The starting design was a 78-residue minibinder whose three helices all lay against its target, a putative phage metallopeptidase domain-containing protein from the Microgenomates group. Every structure and outcome here was predicted by computer, and none was checked by experiment.

The target's sequence was: MRKKKKWNRVDWREAPEIKLRVKKLIKSLQLDWLPTNRIFCMRSSNSSSRAYARIWGLSRVWQMALEIKPAYIIEVLSNRFDKLSKKEQDKVLLHELVHIPKNFSGSLMPHVRRKGERNFEKRVRELFHIYLKYAGKAG

The binder began as: QSLEEIIAERIAKILGKPPTSEQVKDIMNEMMAFNEEVEKAKKEADDEDDDDDDLFNLNEHNDRKGMKLFDRILEKLQ

Folding the sequences together gives this model.
């Protein structure tokens, strides 16, 4: 007899293919302050969020339990993210990388998203244009 | 190093034997669900923007819940 699985839980899985793309972005844009070994990349399904991707700080309890330094998680929401073109996917990932605070504390600053949003989006566009030049040169 | 590999190494050190891949995945999903719950609670508290004491108490509450969750996970594996 098969048991029905509850549908209201988010399912996360590690996404090494997203990690490779994040590493390429960081290298191409020389974002040397972002330690890639402390940025984990995940996919989610059944999420109630309507975003394409999100960034999380790994909670302090799990940092302590796993005995690791502060870390961040980039989550792509598979149903929405996978519908984007590869270029749009890279822009979304770059957008999340730029949200990581300089001190790499594991926290997210809730007020940062609202202030300076026009300058933030301009910076993301500028970095993405630079990235497209490197990707075309490598190709 | 992947998050799953970090979890597996830590659990193996605690239990003295390696966990199964399915156990590691279940733990990772519980960690992520807890992390999301914490962030939702912080966002709700920040929207009020009233009192640093409320945020401090929320952090203490979430830390206690997280440690209890980790203890329950370990008990299930033993």
């Amino acid at each position: 007899m098969r048991k029905k699985k509850k549908w209201n839980r988010v399912d996360w899985r590690e996404a090494p293919e997203i990690k490779l793309r994040v590493k390429k972005l960081i290298k191409s844009l020389q974002l040397d302050w972002l330690p890639t070994n402390r940025i984990f990349c995940m996919r989610s399904s059944n999420s109630s969020s309507r975003a394409y991707a999100r960034i999380w700080g790994l909670s302090r309890v799990w940092q302590m339990a796993l005995e690791i330094k502060p870390a961040y998680i980039i989550e792509v929401l598979s149903n929405r993210f996978d519908k984007l073109s590869k270029k749009e996917q890279d822009k979304v990932l770059l957008h999340e990388l730029v949200h990581i605070p300089k001190n790499f504390s594991g926290s997210l600053m809730p007020h940062v998203r609202r202030k300076g949003e026009r300058n933030f989006e301009k910076r993301v566009r500028e970095l993405f244009h630079i990235y497209l030049k490197y990707a075309g040169k490598a190709g | 190093q992947s998050l799953e590999e970090i979890i597996a190494e830590r659990i193996a050190k605690i239990l003295g034997k390696p966990p199964t891949s399915e156990q590691v995945k279940d733990i990772m999903n519980e960690m992520m669900a807890f992390n999301e719950e914490v962030e939702k609670a912080k966002k709700e508290a920040d929207d009020e923007d009233d009192d640093d004491d409320d945020l401090f108490n929320l952090n203490e509450h979430n830390d206690r819940k997280g440690m209890k969750l980790f203890d329950r996970i370990l008990e299930k594996l033993q």

On the binder's first helix, L3, I6 and I7 covered target F40 and L66, while R10 formed a salt bridge with target E67. The second helix set M32 against target W12, M42 and I73, and paired E36 with target R54. The third lay along a target helix bearing R60, V61, W62 and A65. This design was the first reference, meaning the best so far, on which each mutant was built and against which it was judged.

The first mutant changed E to H at position 4, D to M at position 46 and D to M at position 63. With these introduced, predicted affinity held about steady, and the reference stayed. Binder H4 kept a backbone hydrogen bond to target E14 without placing a like charge beside it. Binder M63 traded a salt bridge with target R60 for packing against R60, V61 and M64, so gains and losses may have cancelled. Position 46 had no lasting contact either way.

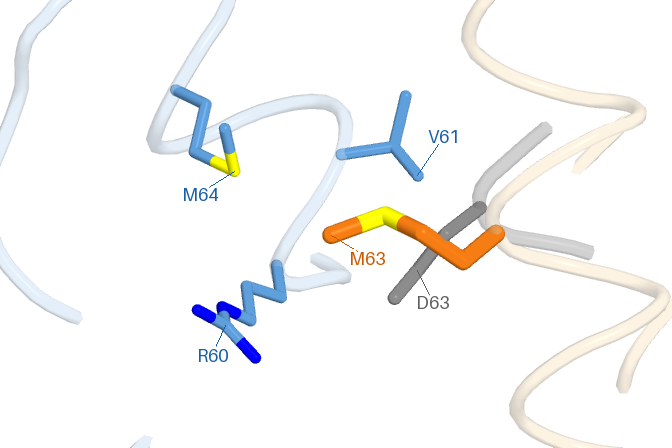
D to M at position 63 beside target R60, V61 and M64, with the old side chain gray, the new one orange and the target's residues blue. Each close-up shows one of several predicted models, with close polar atoms joined by dashes; only those that persist from model to model count as bonds in the text.

Next came M to F at position 28, N to E at position 29 and E to Q at position 30. These substitutions increased the binder's computed affinity, and the mutant became the reference. Binder F28 kept target M42 and exchanged R13 for W12, a plausible partner for an aromatic ring. Binder E29 gave up a hydrogen bond to the backbone of target W12 for a salt bridge with R9, while Q30 stayed off the interface. Either new pairing could have helped.

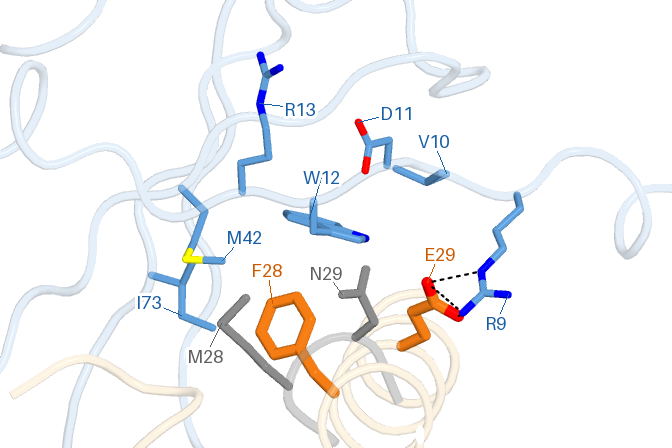
M to F at position 28 and N to E at position 29, with target R9, W12, R13 and M42.

Then came S to A at position 2, M to F at position 32 and F to Y at position 34. Against the reference, this mutant's modelled hold was far looser. Binder A2 and F32 kept their predecessors' partners, but Y34 only grazed target V61, where F34 had rested against W62. Binder L69 also left that tryptophan. Uncovering it may have been costly, or a rigid ring at 32 may have fitted less well than flexible methionine.

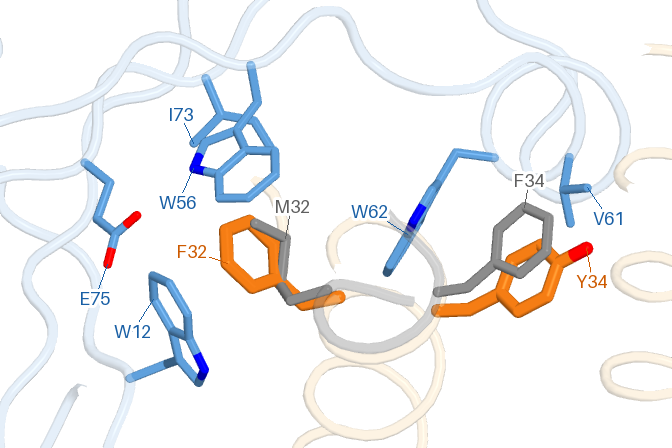
M to F at position 32 and F to Y at position 34, with target W12, W56, V61 and W62.

For E to Q at position 4, E to L at position 22 and M to Y at position 31, binding was expected to stay about level, and none was kept. Binder Y31 still lay against target W62 and added hydrogen bonding to S59. Q4 removed the like charge near target E14, and position 22 remained out of contact. Binder M32 lost target I73, however, and binder L69 lost target W62, perhaps offsetting the gains.

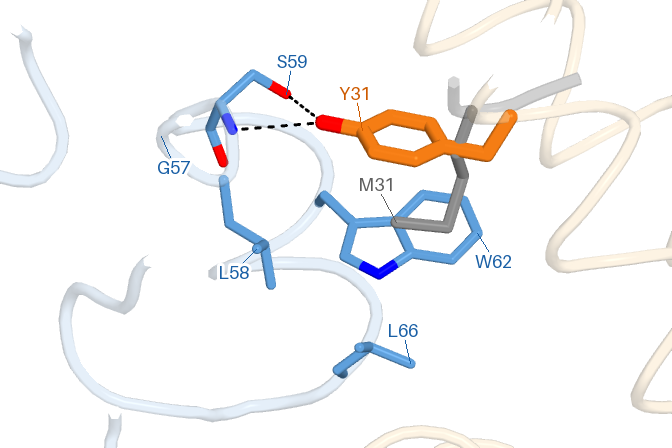
M to Y at position 31, near target S59, W62 and L66.

Changing E to Q at position 4, E to S at position 36 and G to P at position 66 was expected to lower affinity. Binder S36 still met target W56 but could not replace the salt bridge to R54. Proline lost glycine's faint contact with target V61 and tends to distort helices. Since Q4 had just appeared in a neutral mutant, the other two substitutions seemed likelier causes.

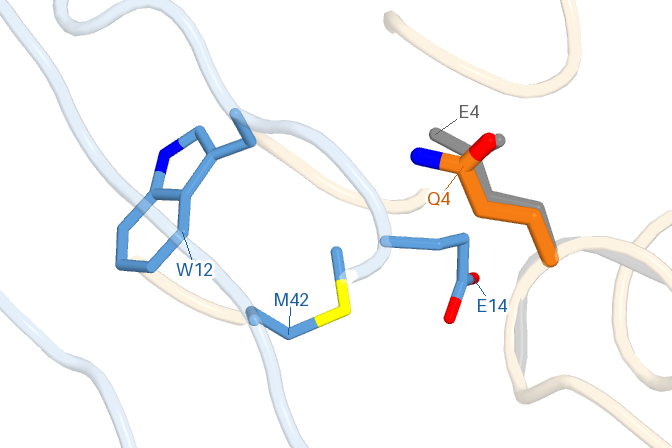
E to Q at position 4, with target W12, E14 and M42.

Following M to Q at position 32 and F to Y at position 70, the complex showed impaired binding in the prediction. Binder M32 had nestled among target W12, W56 and I73, whereas glutamine reached only W12. Binder Y70 kept target A65 but lost W62. Both substitutions brought polar groups to largely hydrophobic surfaces, which probably suited them poorly.

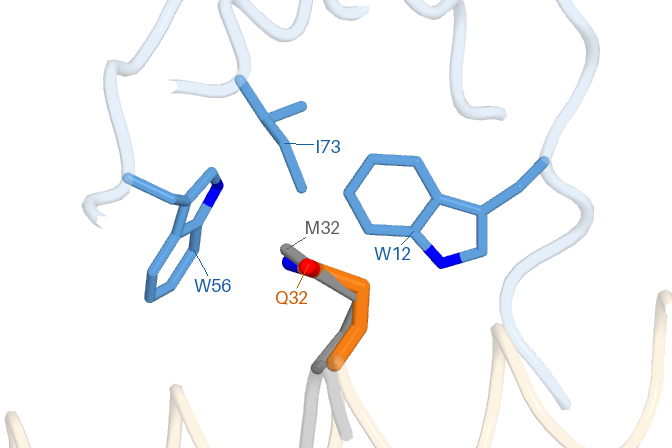
M to Q at position 32, among target W12, W56 and I73.

With S to A at position 2, F to Y at position 28 and F to A at position 34 introduced, predicted affinity fell sharply. The binder could not be placed reliably, so its new contacts were unknown. Alanine removed the ring that had covered target W62, and tyrosine added a hydroxyl to the ring beside target W12 and M42. Either might have unsettled the interface.

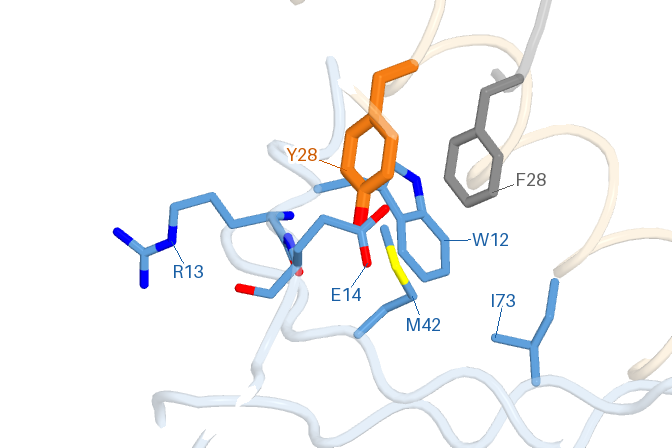
F to Y at position 28, overlaid on the reference pose, with target W12, M42 and I73.

Another mutant carried E to Y at position 29 and D to Y at position 63. The pair increased the binder's modelled affinity and entered the reference. Binder Y29 replaced the salt bridge to target R9 with packing against R9 and V10. Binder Y63 lay against target R60 as well as V61, and binder E60 gained a salt bridge to that arginine. Tyrosine rings can lie along arginine side chains, which may explain the fit at both sites.

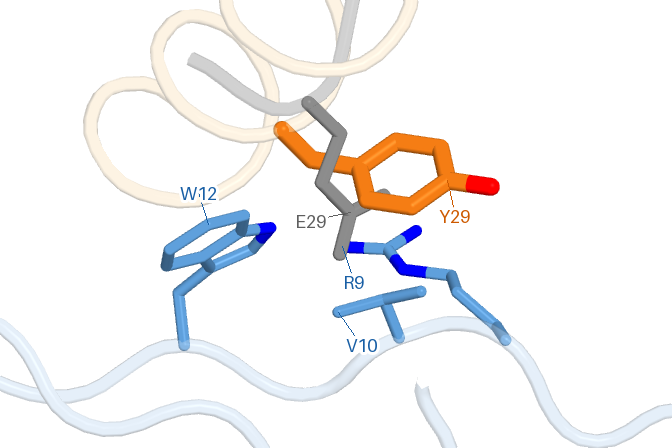
E to Y at position 29, beside target R9, V10 and W12.

Next were R to M at position 10 and G to W at position 66. Judged against the new reference, the predicted grip was far looser, and no dependable binding arrangement emerged. Binder R10 had hydrogen-bonded to the backbone of target L66, which a methionine side chain could not do. Binder G66 had just brushed target V61, so there may have been little room for tryptophan.

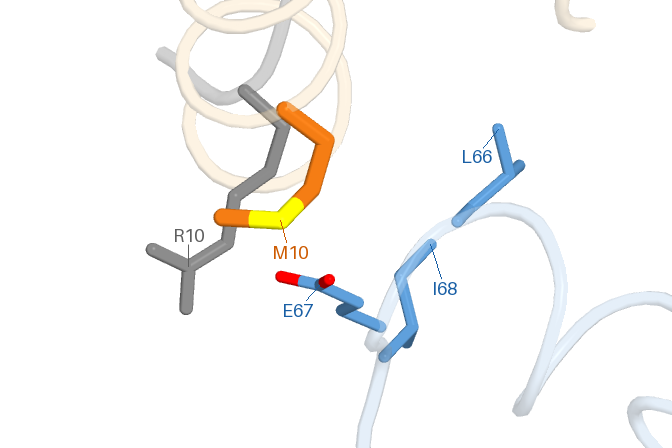
R to M at position 10, with target L66, E67 and I68.

For I to V at position 6, D to E at position 26 and M to R at position 31, binding was expected to fall steeply. The binder sat differently, with V6 no longer reaching target F40 and I68, and E26 lacking the salt bridge that D26 had made to target R9. Binder R31 still met target W62, but a charge in that hydrophobic patch may have encouraged the move.

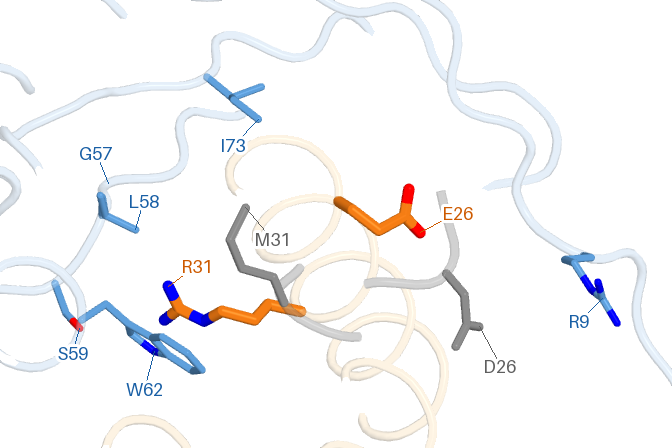
M to R at position 31 and D to E at position 26, with target R9, S59 and W62.

Changing L to R at position 3, E to Y at position 60 and Y to F at position 63 was expected to lower affinity greatly. With the mutant's placement uncertain, only the old contacts offered clues. Arginine put a charge where binder L3 had met hydrophobic target F40 and I73. The other substitutions removed an acid and a hydroxyl from the residues that had engaged target R60.

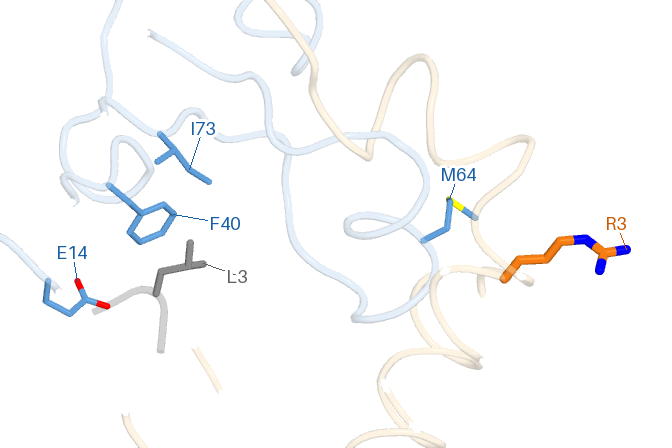
L to R at position 3, overlaid on the reference pose, with target E14, F40 and I73.

Following Y to E at position 29 and M to F at position 32, computed binding was badly impaired. Binder E29 merely skimmed target W12, where tyrosine had covered R9 and V10, and binder D26 lost its salt bridge to target R9. Binder F32 kept methionine's partners, but binder F28 lost target I73. Phenylalanine at 32 had now accompanied two large losses, suggesting a poor fit that its own contacts did not explain.

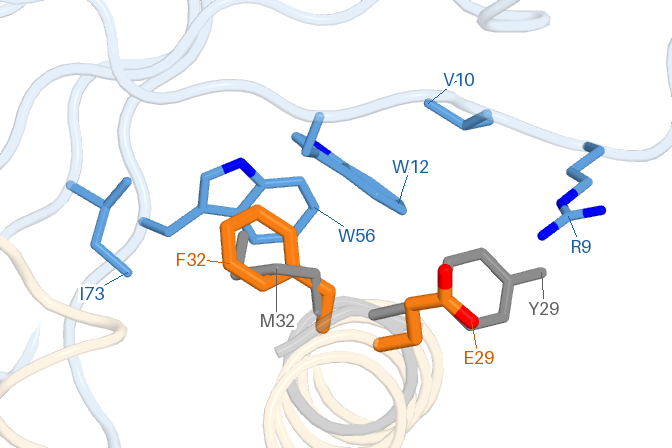
M to F at position 32 and Y to E at position 29, with target R9, V10, W12, W56 and I73.

With D to E at position 26, G to I at position 66 and M to W at position 67 in place, predicted affinity dropped a long way. Binder E26 preserved the bridge to target R9. I66 now pressed against target V61 and W62, while W67 gave up V61 and scarcely reached target A65. The binder shifted, gaining some contacts and losing others, perhaps pushed by the added bulk on its third helix.

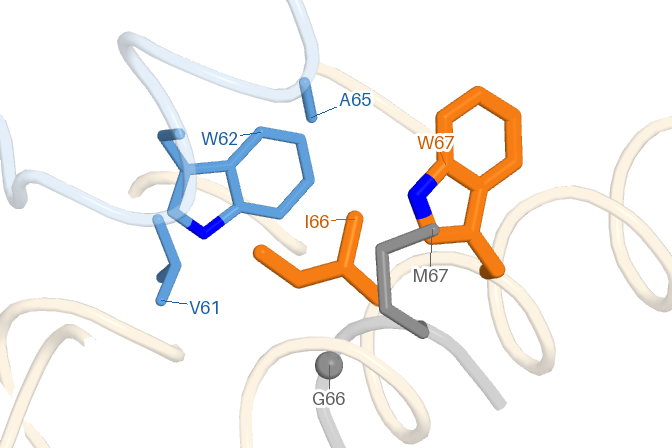
G to I at position 66 and M to W at position 67, with the old binder overlaid on the new pose beside target V61, W62 and A65.

Then came E to A at position 4, I to L at position 27 and M to F at position 31. Together they decreased the binder's computed affinity. A4 retained the backbone hydrogen bond to target E14, and position 27 had no stable contact. Binder F31 spread from target W62 onto V61 and A65, yet binder D26 and F28 lost target R9 and I73, respectively. The ring may have gained its contacts at their expense.

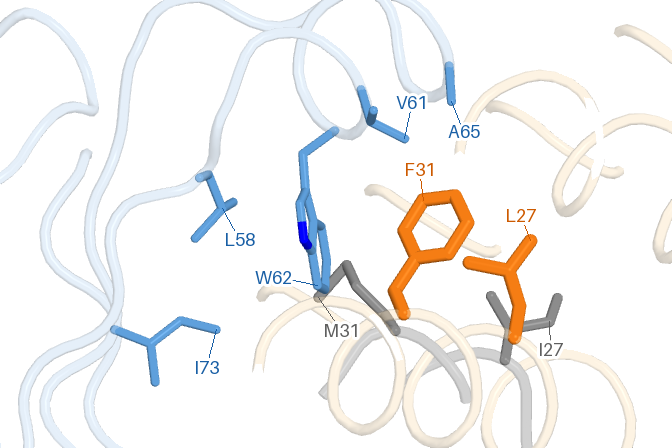
M to F at position 31 and I to L at position 27, with target V61, W62 and A65.

Another mutant changed K to R at position 43, Y to Q at position 63 and F to I at position 70. Its modelled hold was looser than the reference's. Binder Q63 kept target V61 but lost R60, which also lost its salt bridge from binder E60. Binder I70 exchanged target L66 for V61, and position 43 stayed clear. Releasing the target arginine was a plausible cause, though not an isolated one.

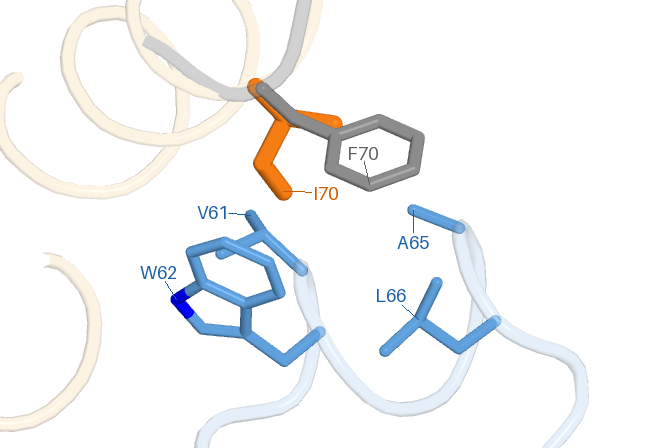
F to I at position 70, with target V61, W62, A65 and L66.

For M to I at position 31, F to W at position 34 and N to Q at position 35, binding was expected to rise, and all three were carried forward. Binder I31 stayed against target W62. Where F34 had hardly reached target V61, the larger W34 covered target S59, V61 and W62. Binder Q35 kept target W56, added W62, and hydrogen-bonded to the backbone of G57 and S59 and to the S59 side chain. Longer reach at 34 and 35 probably improved the fit, though neither was tested alone.

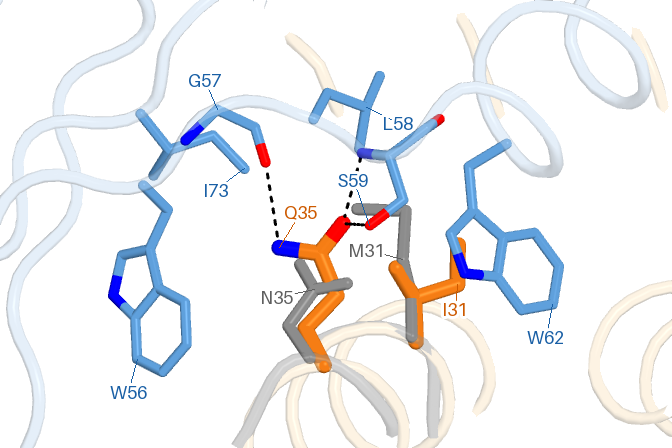
N to Q at position 35 and M to I at position 31, with target W56, G57, S59 and W62.

Changing L to Y at position 3, Y to R at position 29 and G to L at position 66 was expected to cut affinity severely. No trustworthy pose came out. Tyrosine may have been too large for leucine's place beside target F40 and I73, binder R29 may have repelled target R9, and binder L66 may have crowded target V61 and W62.

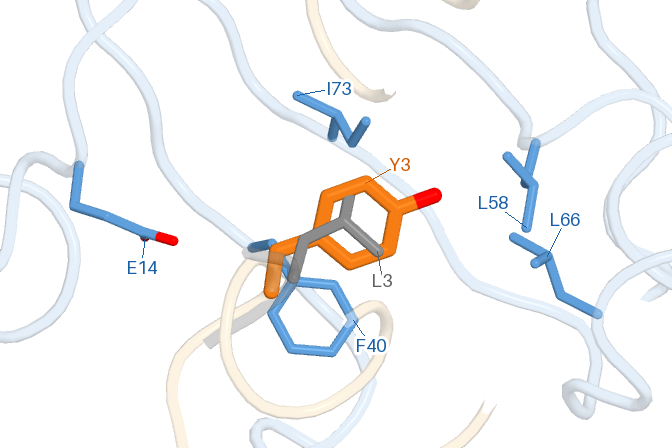
L to Y at position 3, with target E14, F40 and I73.

The best design overall was therefore the mutant that added I31, W34 and Q35 to the F28, Y29, Q30 and Y63 already retained. It was predicted to bind far better than the start, with a confidently modelled interface.

Its sequence was: QSLEEIIAERIAKILGKPPTSEQVKDIFYQIMAWQEEVEKAKKEADDEDDDDDDLFNLNEHNYRKGMKLFDRILEKLQ

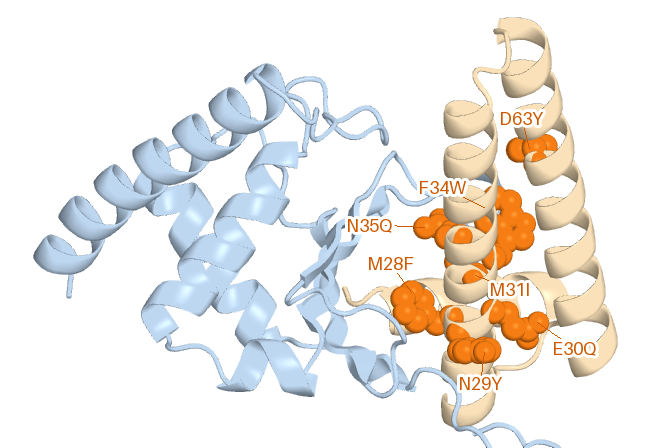
The whole final complex, with the target pale blue, the binder pale orange and side chains that differ from the start as orange spheres.

So what did this target want? The predictions favored hydrophobic cover for its tryptophans: binder F28 and a flexible M32 at target W12, with M32 also meeting W56, and binder I31, W34, L69 and F70 around target W62. They favored glutamine at 35, long enough to hydrogen-bond to the target's G57 to S59 loop, and tyrosines at 29 and 63 beside target R9 and R60. Around that core, the best design kept aliphatic L3, I6 and I7, acids at 26 and 36 for target R9 and R54, and R10 for target E67.

Because substitutions always came in groups, the warnings remained inferences. The predictions disfavored mutants with a charged or aromatic residue at binder position 3, arginine at 31, a ring or an amide at 32, or a replacement for phenylalanine at 70. They also went against every mutant that replaced binder G66, where the third helix appeared to need the smallest possible residue beside target V61.